The starting design is a nanobody that lies across the strands and neighbouring loops of its target, a CSD (cold-shock domain) protein from Pseudomonadota. Nothing here has been assayed: all structures and effects on binding are computed predictions.

Target: MTTGTVRYVVPDGGWGFISRDDKQPKVFLHISEVQAAGFDEIVKGQRWAFTLKAGQDGRMSATDLEVIA

Starting nanobody: EVQLVESGGGLVQPGGSLRLSCAASGVTFSIVSMGWFRQAPGKGREFVATHLDFPPYRRTNYADSVKGRFTISRDNAGNSVYLQMNSLRAEDTAVYYCLFVAISEDNLDDIYQYWGQGTQVTVSS

Co-folded model of the target and the binder:
Amino acid sequence: MTTGTVRYVVPDGGWGFISRDDKQPKVFLHISEVQAAGFDEIVKGQRWAFTLKAGQDGRMSATDLEVIA
Amino acid sequence: EVQLVESGGGLVQPGGSLRLSCAASGVTFSIVSMGWFRQAPGKGREFVATHLDFPPYRRTNYADSVKGRFTISRDNAGNSVYLQMNSLRAEDTAVYYCLFVAISEDNLDDIYQYWGQGTQVTVSS
Repeated sequence: MTTGTVRYVVPDGGWGFISRDDKQPKVFLHISEVQAAGFDEIVKGQRWAFTLKAGQDGRMSATDLEVIA
Repeated sequence: EVQLVESGGGLVQPGGSLRLSCAASGVTFSIVSMGWFRQAPGKGREFVATHLDFPPYRRTNYADSVKGRFTISRDNAGNSVYLQMNSLRAEDTAVYYCLFVAISEDNLDDIYQYWGQGTQVTVSS
């Protein structure tokens, strides 16, 4: 379980990046994961707990989101 | 230096078609998203269409007002994006801007947004 804060949201709102509390590289967040957690939008400043999912080239994205303080 | 050059705008009759192109040069980072926004006089900028390529996410998305009429596509070589606009209406009149979003391969703290200069689309009898 990893935690962090949304620090970037693309202008169309479809994806963003989470800055991790453990200071590791940022994690990609797609709006579908936010919607799966019951929310309509990616909001800059929102805090999440999540599972890391490694992509093709080792880039990390967030899944299994739970909202936290 | 990154430069985005839009083309394909113009004057067209209602029901007509246009194809917009946006080509990027000088990009040294990974382009993960390409899209189109538009702005009519006196209005805020409005989302039109986007293509995201950040595996496993490969998605296209459209504003509700253009679904079924507009199609976004990209060059397989990766630095051009297109917007095919069919069944054009007066309310589609706007300056259309392309947006490219790129990231550093080594550091995701470096997220770069590039906007084109805009191309005018006018739909009028």

Residues are numbered sequentially along each chain, not by an antibody scheme. The binder's CDR loops cover the target's aromatic W15, F17 and F28, with CDR2 reaching target H30 and E33, and CDR3 reaching target Y8, K26 and R59. Framework aromatics rest against target P11 and D12. Each mutant is made from the running best and compared with it, and all substitutions are in the binder.

Problem: How does predicted binding shift, if at all, with L52Y in CDR2?

Solution: It shifts sharply downward. Leucine packs against target W15 and F28. Tyrosine keeps both and adds packing and a hydrogen bond with target H30, so the contacts do not explain the loss. A rigid ring may be too bulky here.

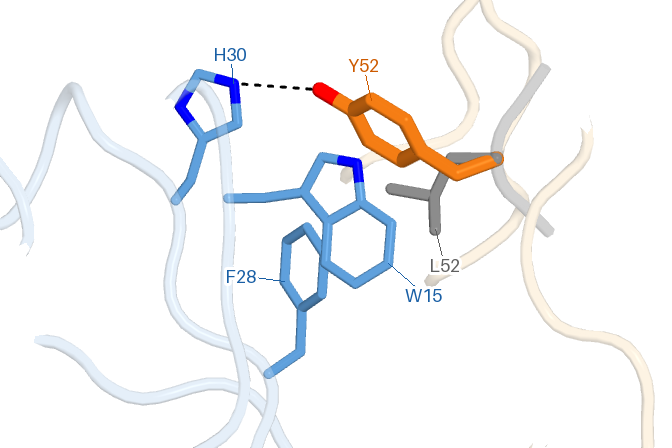
L52Y near target W15, F28 and H30, with the old binder overlaid on the new pose (old side chain gray, new orange, target residues blue). Here and below, any dashes link polar atoms that lie close in one sampled model; the text counts only contacts that most of the models share.

Problem: Predict the consequence of L108E in CDR3 for target engagement.

Solution: Probably no real change. Leucine lies against target F17 and K26, whereas glutamate only grazes K26. Binder D109 gains a backbone hydrogen bond to that lysine, which may offset the lost packing. The starting design stays.

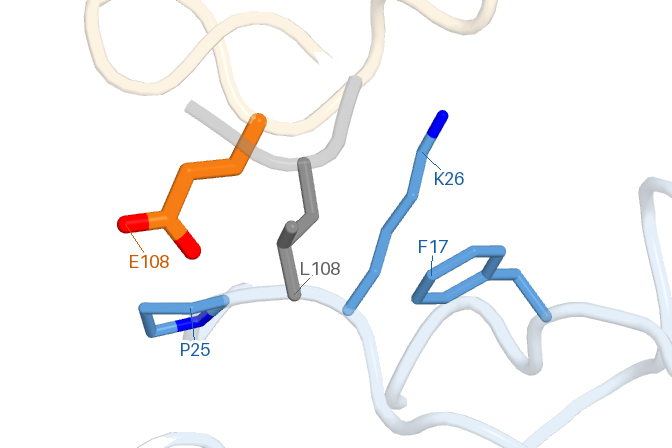
L108E with target F17, P25 and K26.

Problem: Is Y57Q in CDR2 a neutral change for predicted binding?

Solution: No, it is strongly detrimental. Tyrosine packs on target F28 and H30 and hydrogen-bonds to target E33, while glutamine retains only F28. Contacts elsewhere rearrange too, with binder V32 leaving target W15. The ring and its hydroxyl seem to help hold this edge in place.

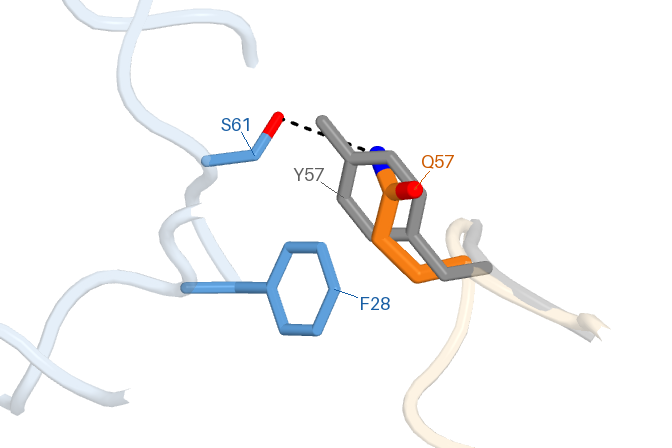
Y57Q near target F28 and S61, with the old binder overlaid on the new pose.

Problem: Would S30G, F54Y and I111V together be worth keeping?

Solution: No, predicted binding declines. In CDR1, glycine forfeits serine's hydrogen bond to target R59. In CDR2, Y54 keeps target F28 and R59 but loses F17. In CDR3, valine covers target Y8 and F17 as isoleucine does. This mutant cannot show which substitution is responsible.

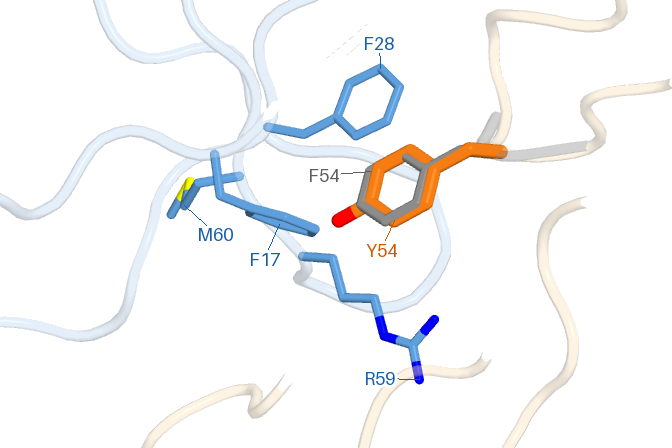
F54Y with target F17, F28, R59 and M60.

Problem: Which way does modelled binding move with F54V, L99M and L108W?

Solution: Downward. W108 spreads beyond target F17 and K26 to V27, F28 and R59, and hydrogen-bonds to the target's M60 backbone. However, V54 loses target F17 and R59, and M99 in CDR3 gives up target P11, merely brushing V10. The added surface apparently fails to compensate, though the effects cannot be separated.

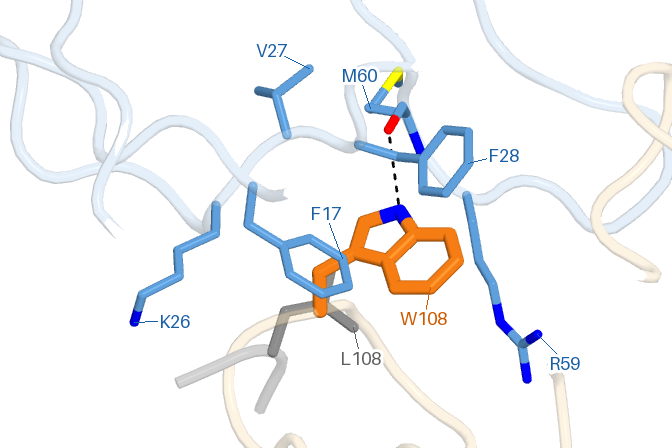
L108W with target F17, K26, V27, F28, R59 and M60.

Problem: What should T50S, L52F and L108D do to engagement?

Solution: Probably weaken it greatly. The original residues touch target D12, W15 and F28, and F17 and K26, respectively. The mutant has no reliable docked position, so its contacts cannot be read. A ring at binder position 52 is a suspect, given L52Y.

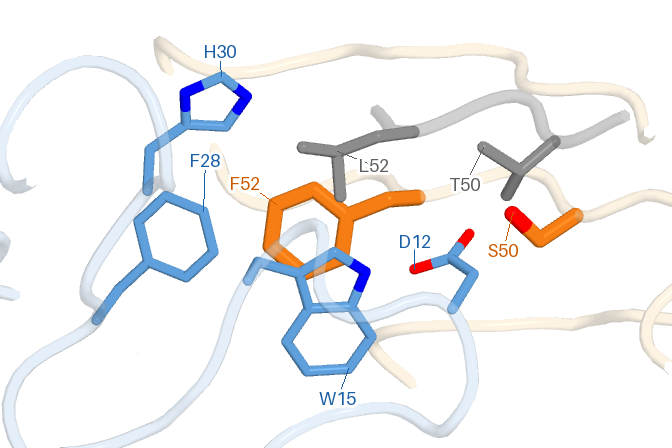
L52F and T50S with target D12, W15, F28 and H30.

Problem: Is the combination of L52F, I103V and L108I predicted to be neutral?

Solution: No, it is very harmful, and again no dependable pose emerges. The CDR3 substitutions are conservative changes to residues touching target F17. The recurrence of L52F strengthens the suspicion that this position dislikes rings, without isolating it.

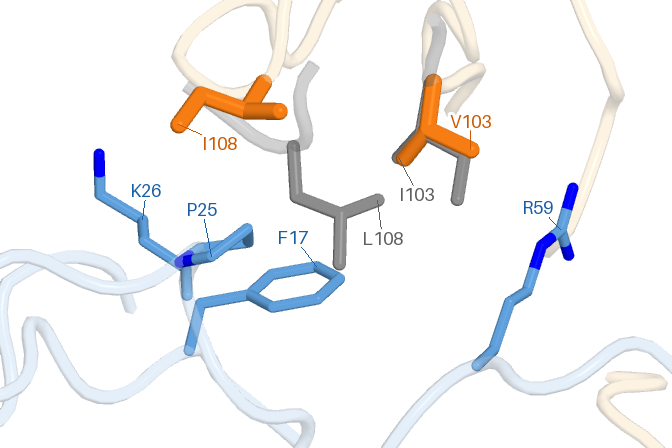
L108I and I103V, overlaid on the earlier design's pose, with target F17, P25, K26 and R59.

Problem: If S30W were adopted, would it be worth keeping?

Solution: Not especially; predicted binding barely changes. Serine's hydrogen bond to target R59 gives way to tryptophan packing on the same residue. Arginine suits both polar partners and flat rings, so this may be an even trade.

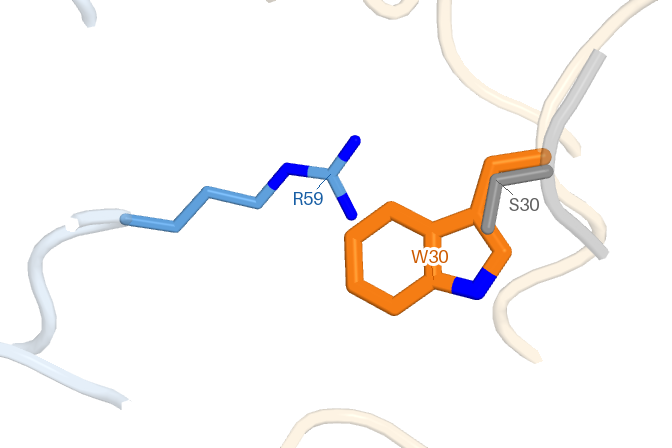
S30W with target R59.

Problem: How does computed binding respond to I111M?

Solution: It falls. Methionine keeps target Y8 and F17 and also reaches W15, while binder Q113 loses target P11. A long, flexible chain may fit this aromatic patch less well than a compact, branched one.

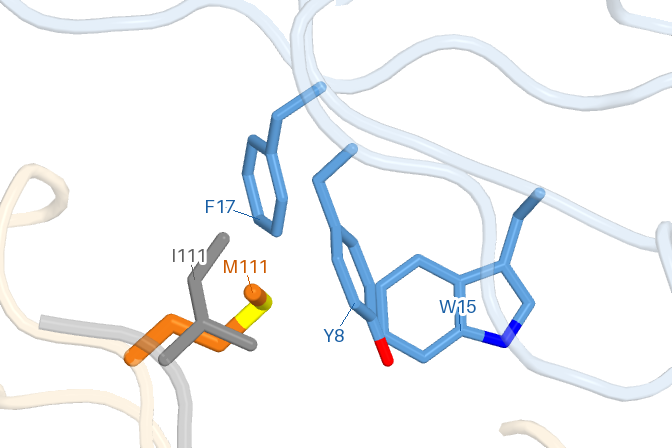
I111M with target Y8, W15 and F17.

Problem: Predict the effect of Y57S on engagement.

Solution: Probably far weaker, with no trustworthy pose. Serine has a hydroxyl, but presumably lacks the reach and surface to replace tyrosine against target F28, H30 and E33.

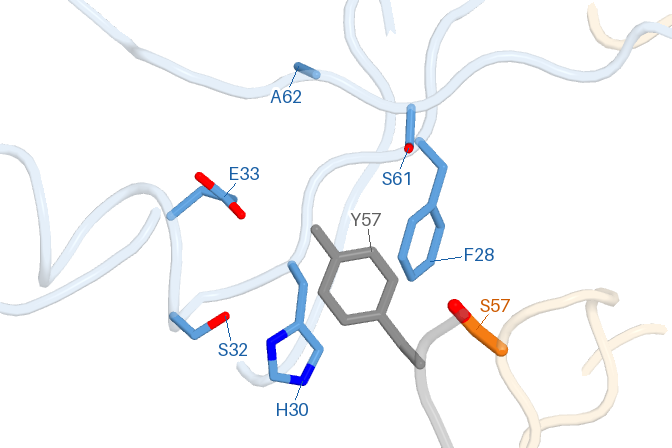
Y57S with target F28, H30, S32, E33, S61 and A62.

Problem: Is I111V alone a neutral change?

Solution: Yes, it is predicted to be about neutral. Valine preserves the packing on target Y8 and F17, and binder D109 gains a backbone hydrogen bond to target K26. The earlier decline with S30G and F54Y is therefore unlikely to come from valine alone. The starting design remains the running best.

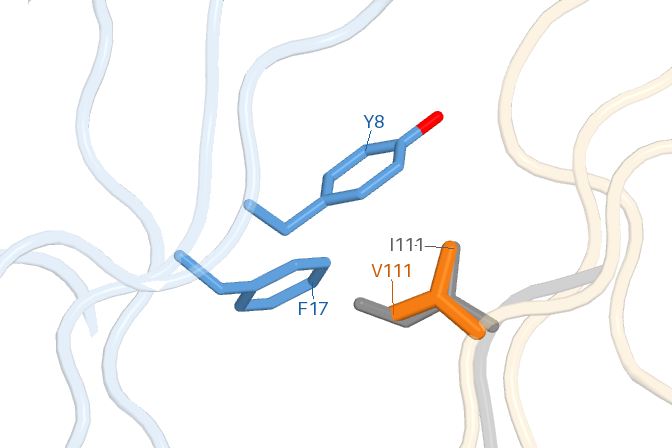
I111V with target Y8 and F17.

Problem: Would D110G in CDR3 be worth adopting?

Solution: Yes, predicted binding improves, and this becomes the running best. Aspartate has no steady target contact, glycine only skims target K26, and binder D109 loses its salt bridge to that lysine. The contacts do not account for the gain; glycine may let the loop bend more comfortably.

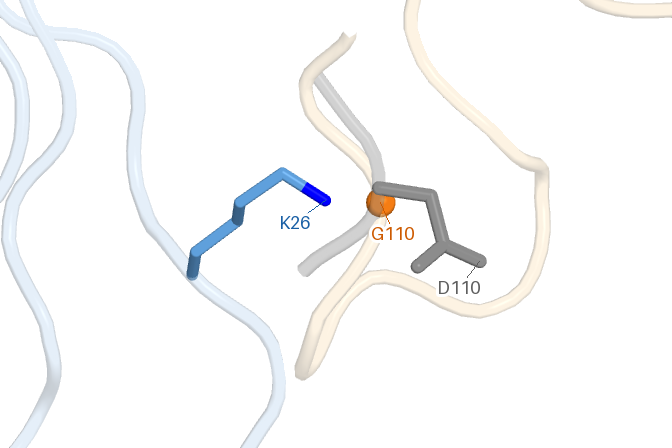
D110G with target K26.

Problem: How does predicted binding shift with F54Y, N107S and Q113E?

Solution: Upward, and all three are carried forward. Y54 here retains target F17, F28 and R59. In CDR3, S107 loses asparagine's packing on target P25 but keeps the backbone hydrogen bond to K26. E113, like glutamine, hydrogen-bonds to target Y8 and packs on Y8 and P11. Binder S30 loses its bond to target R59. No new contact explains the gain, and no single substitution can be credited.

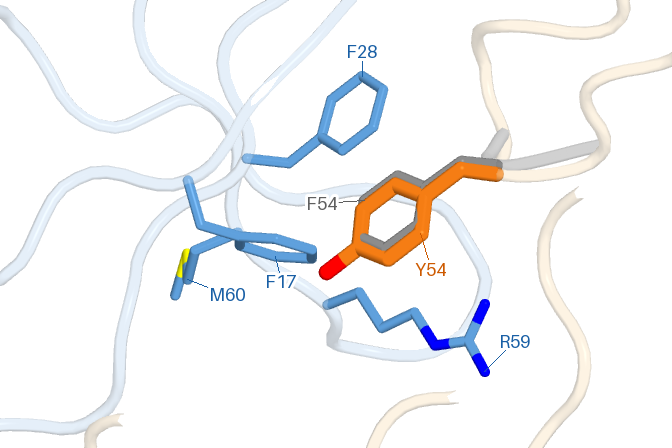
F54Y with target F17, F28, R59 and M60.

Problem: What do you expect from S30T, Y54L and I111N?

Solution: Probably much weaker engagement. S30 only brushes target R59, and threonine makes no steady contact. L54 loses target F17. N111 loses target K26 and sets a polar amide against Y8 and F17, while binder S104 loses its backbone bond to that lysine. Poorer cover of the target's aromatics is a plausible cause, but blame cannot be apportioned.

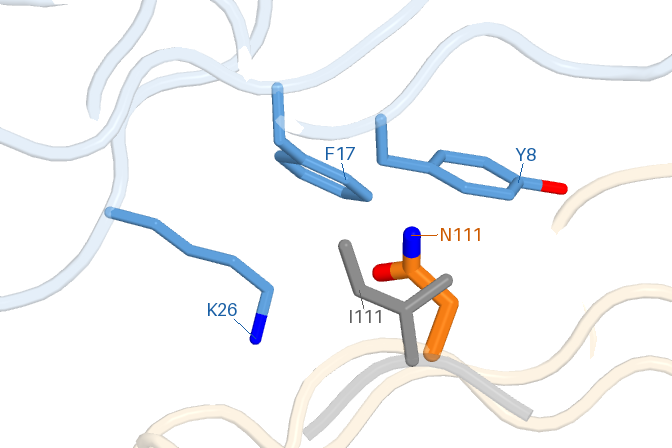
I111N with target Y8, F17 and K26.

Problem: Is E105D in CDR3 neutral for predicted binding?

Solution: No, it is beneficial and joins the running best. Aspartate keeps the salt bridge to target R59 but drops glutamate's packing against it. Binder S30 regains its hydrogen bond to that arginine, and binder L108 packs on target P25. The shorter acid may hold the arginine where serine can share it.

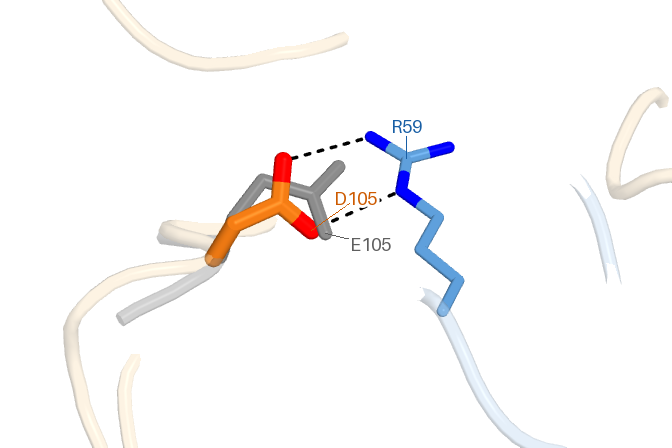
E105D with target R59.

Problem: Would T50Y in CDR2 be worth keeping?

Solution: No, modelled binding declines steeply. Both residues pack on target D12, but binder V32 loses target W15, and CDR3 makes new contacts with target K26. The large ring may push the binder out of its seat.

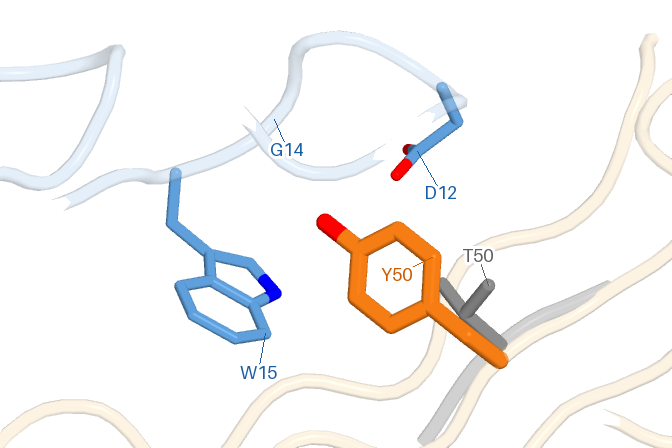
T50Y with target D12, G14 and W15.

Problem: How does predicted binding shift when Y57S is made in the current running best?

Solution: It shifts downward. Tyrosine now packs on target F28, H30 and K53 and hydrogen-bonds to E33 and K53. Serine keeps only F28. The drop is milder than in the starting design, perhaps because the retained substitutions steady the pose.

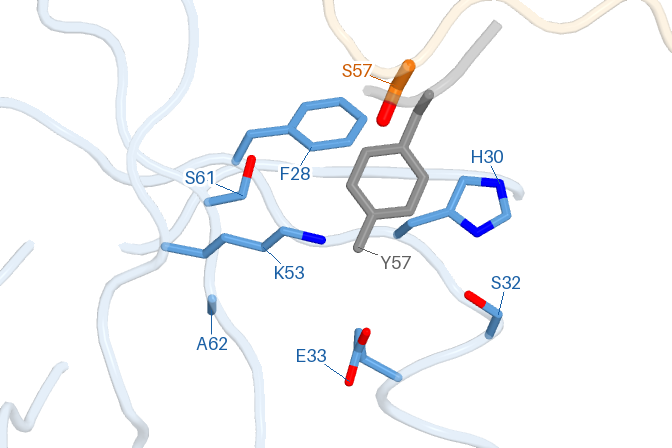
Y57S with target F28, H30, S32, E33, K53, S61 and A62.

The overall best carries F54Y, E105D, N107S, D110G and Q113E. It is predicted to bind far better than the start, with a confidently modelled interface.

Final nanobody: EVQLVESGGGLVQPGGSLRLSCAASGVTFSIVSMGWFRQAPGKGREFVATHLDYPPYRRTNYADSVKGRFTISRDNAGNSVYLQMNSLRAEDTAVYYCLFVAISDDSLDGIYEYWGQGTQVTVSS

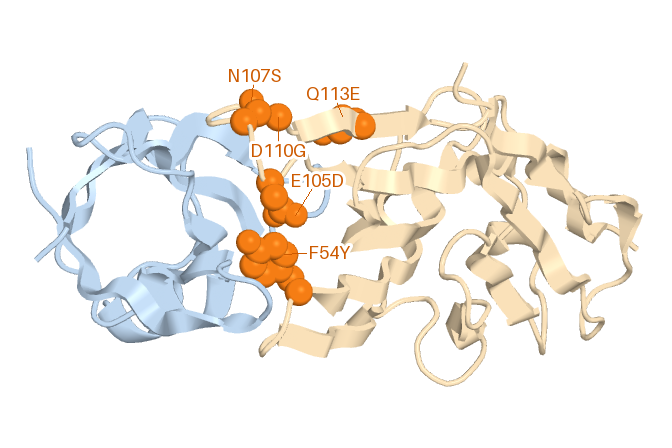
The final complex, target pale blue and binder pale orange, with side chains that differ from the start as orange spheres.

The predictions favor a binder that covers the target's W15, F17, F28 and Y8 with well-fitted hydrophobic side chains. On the binder, that means leucine at 52, a branched isoleucine or valine at 111, probably an aromatic at 54, and tyrosine at 57 to reach target H30, E33 and K53. Framework aromatics and L99 remain against the target's P11 and D12 loop.

Around this core, they favor a short acid at binder position 105 for target R59 and glycine at 110, in a loop that meets target K26 through backbone hydrogen bonds. Binder positions 30 and 108 tolerate at least some change. The predictions argue against rings at 50 or 52, smaller polar residues at 57 and methionine at 111, and against assuming that extra contacts mean a better fit.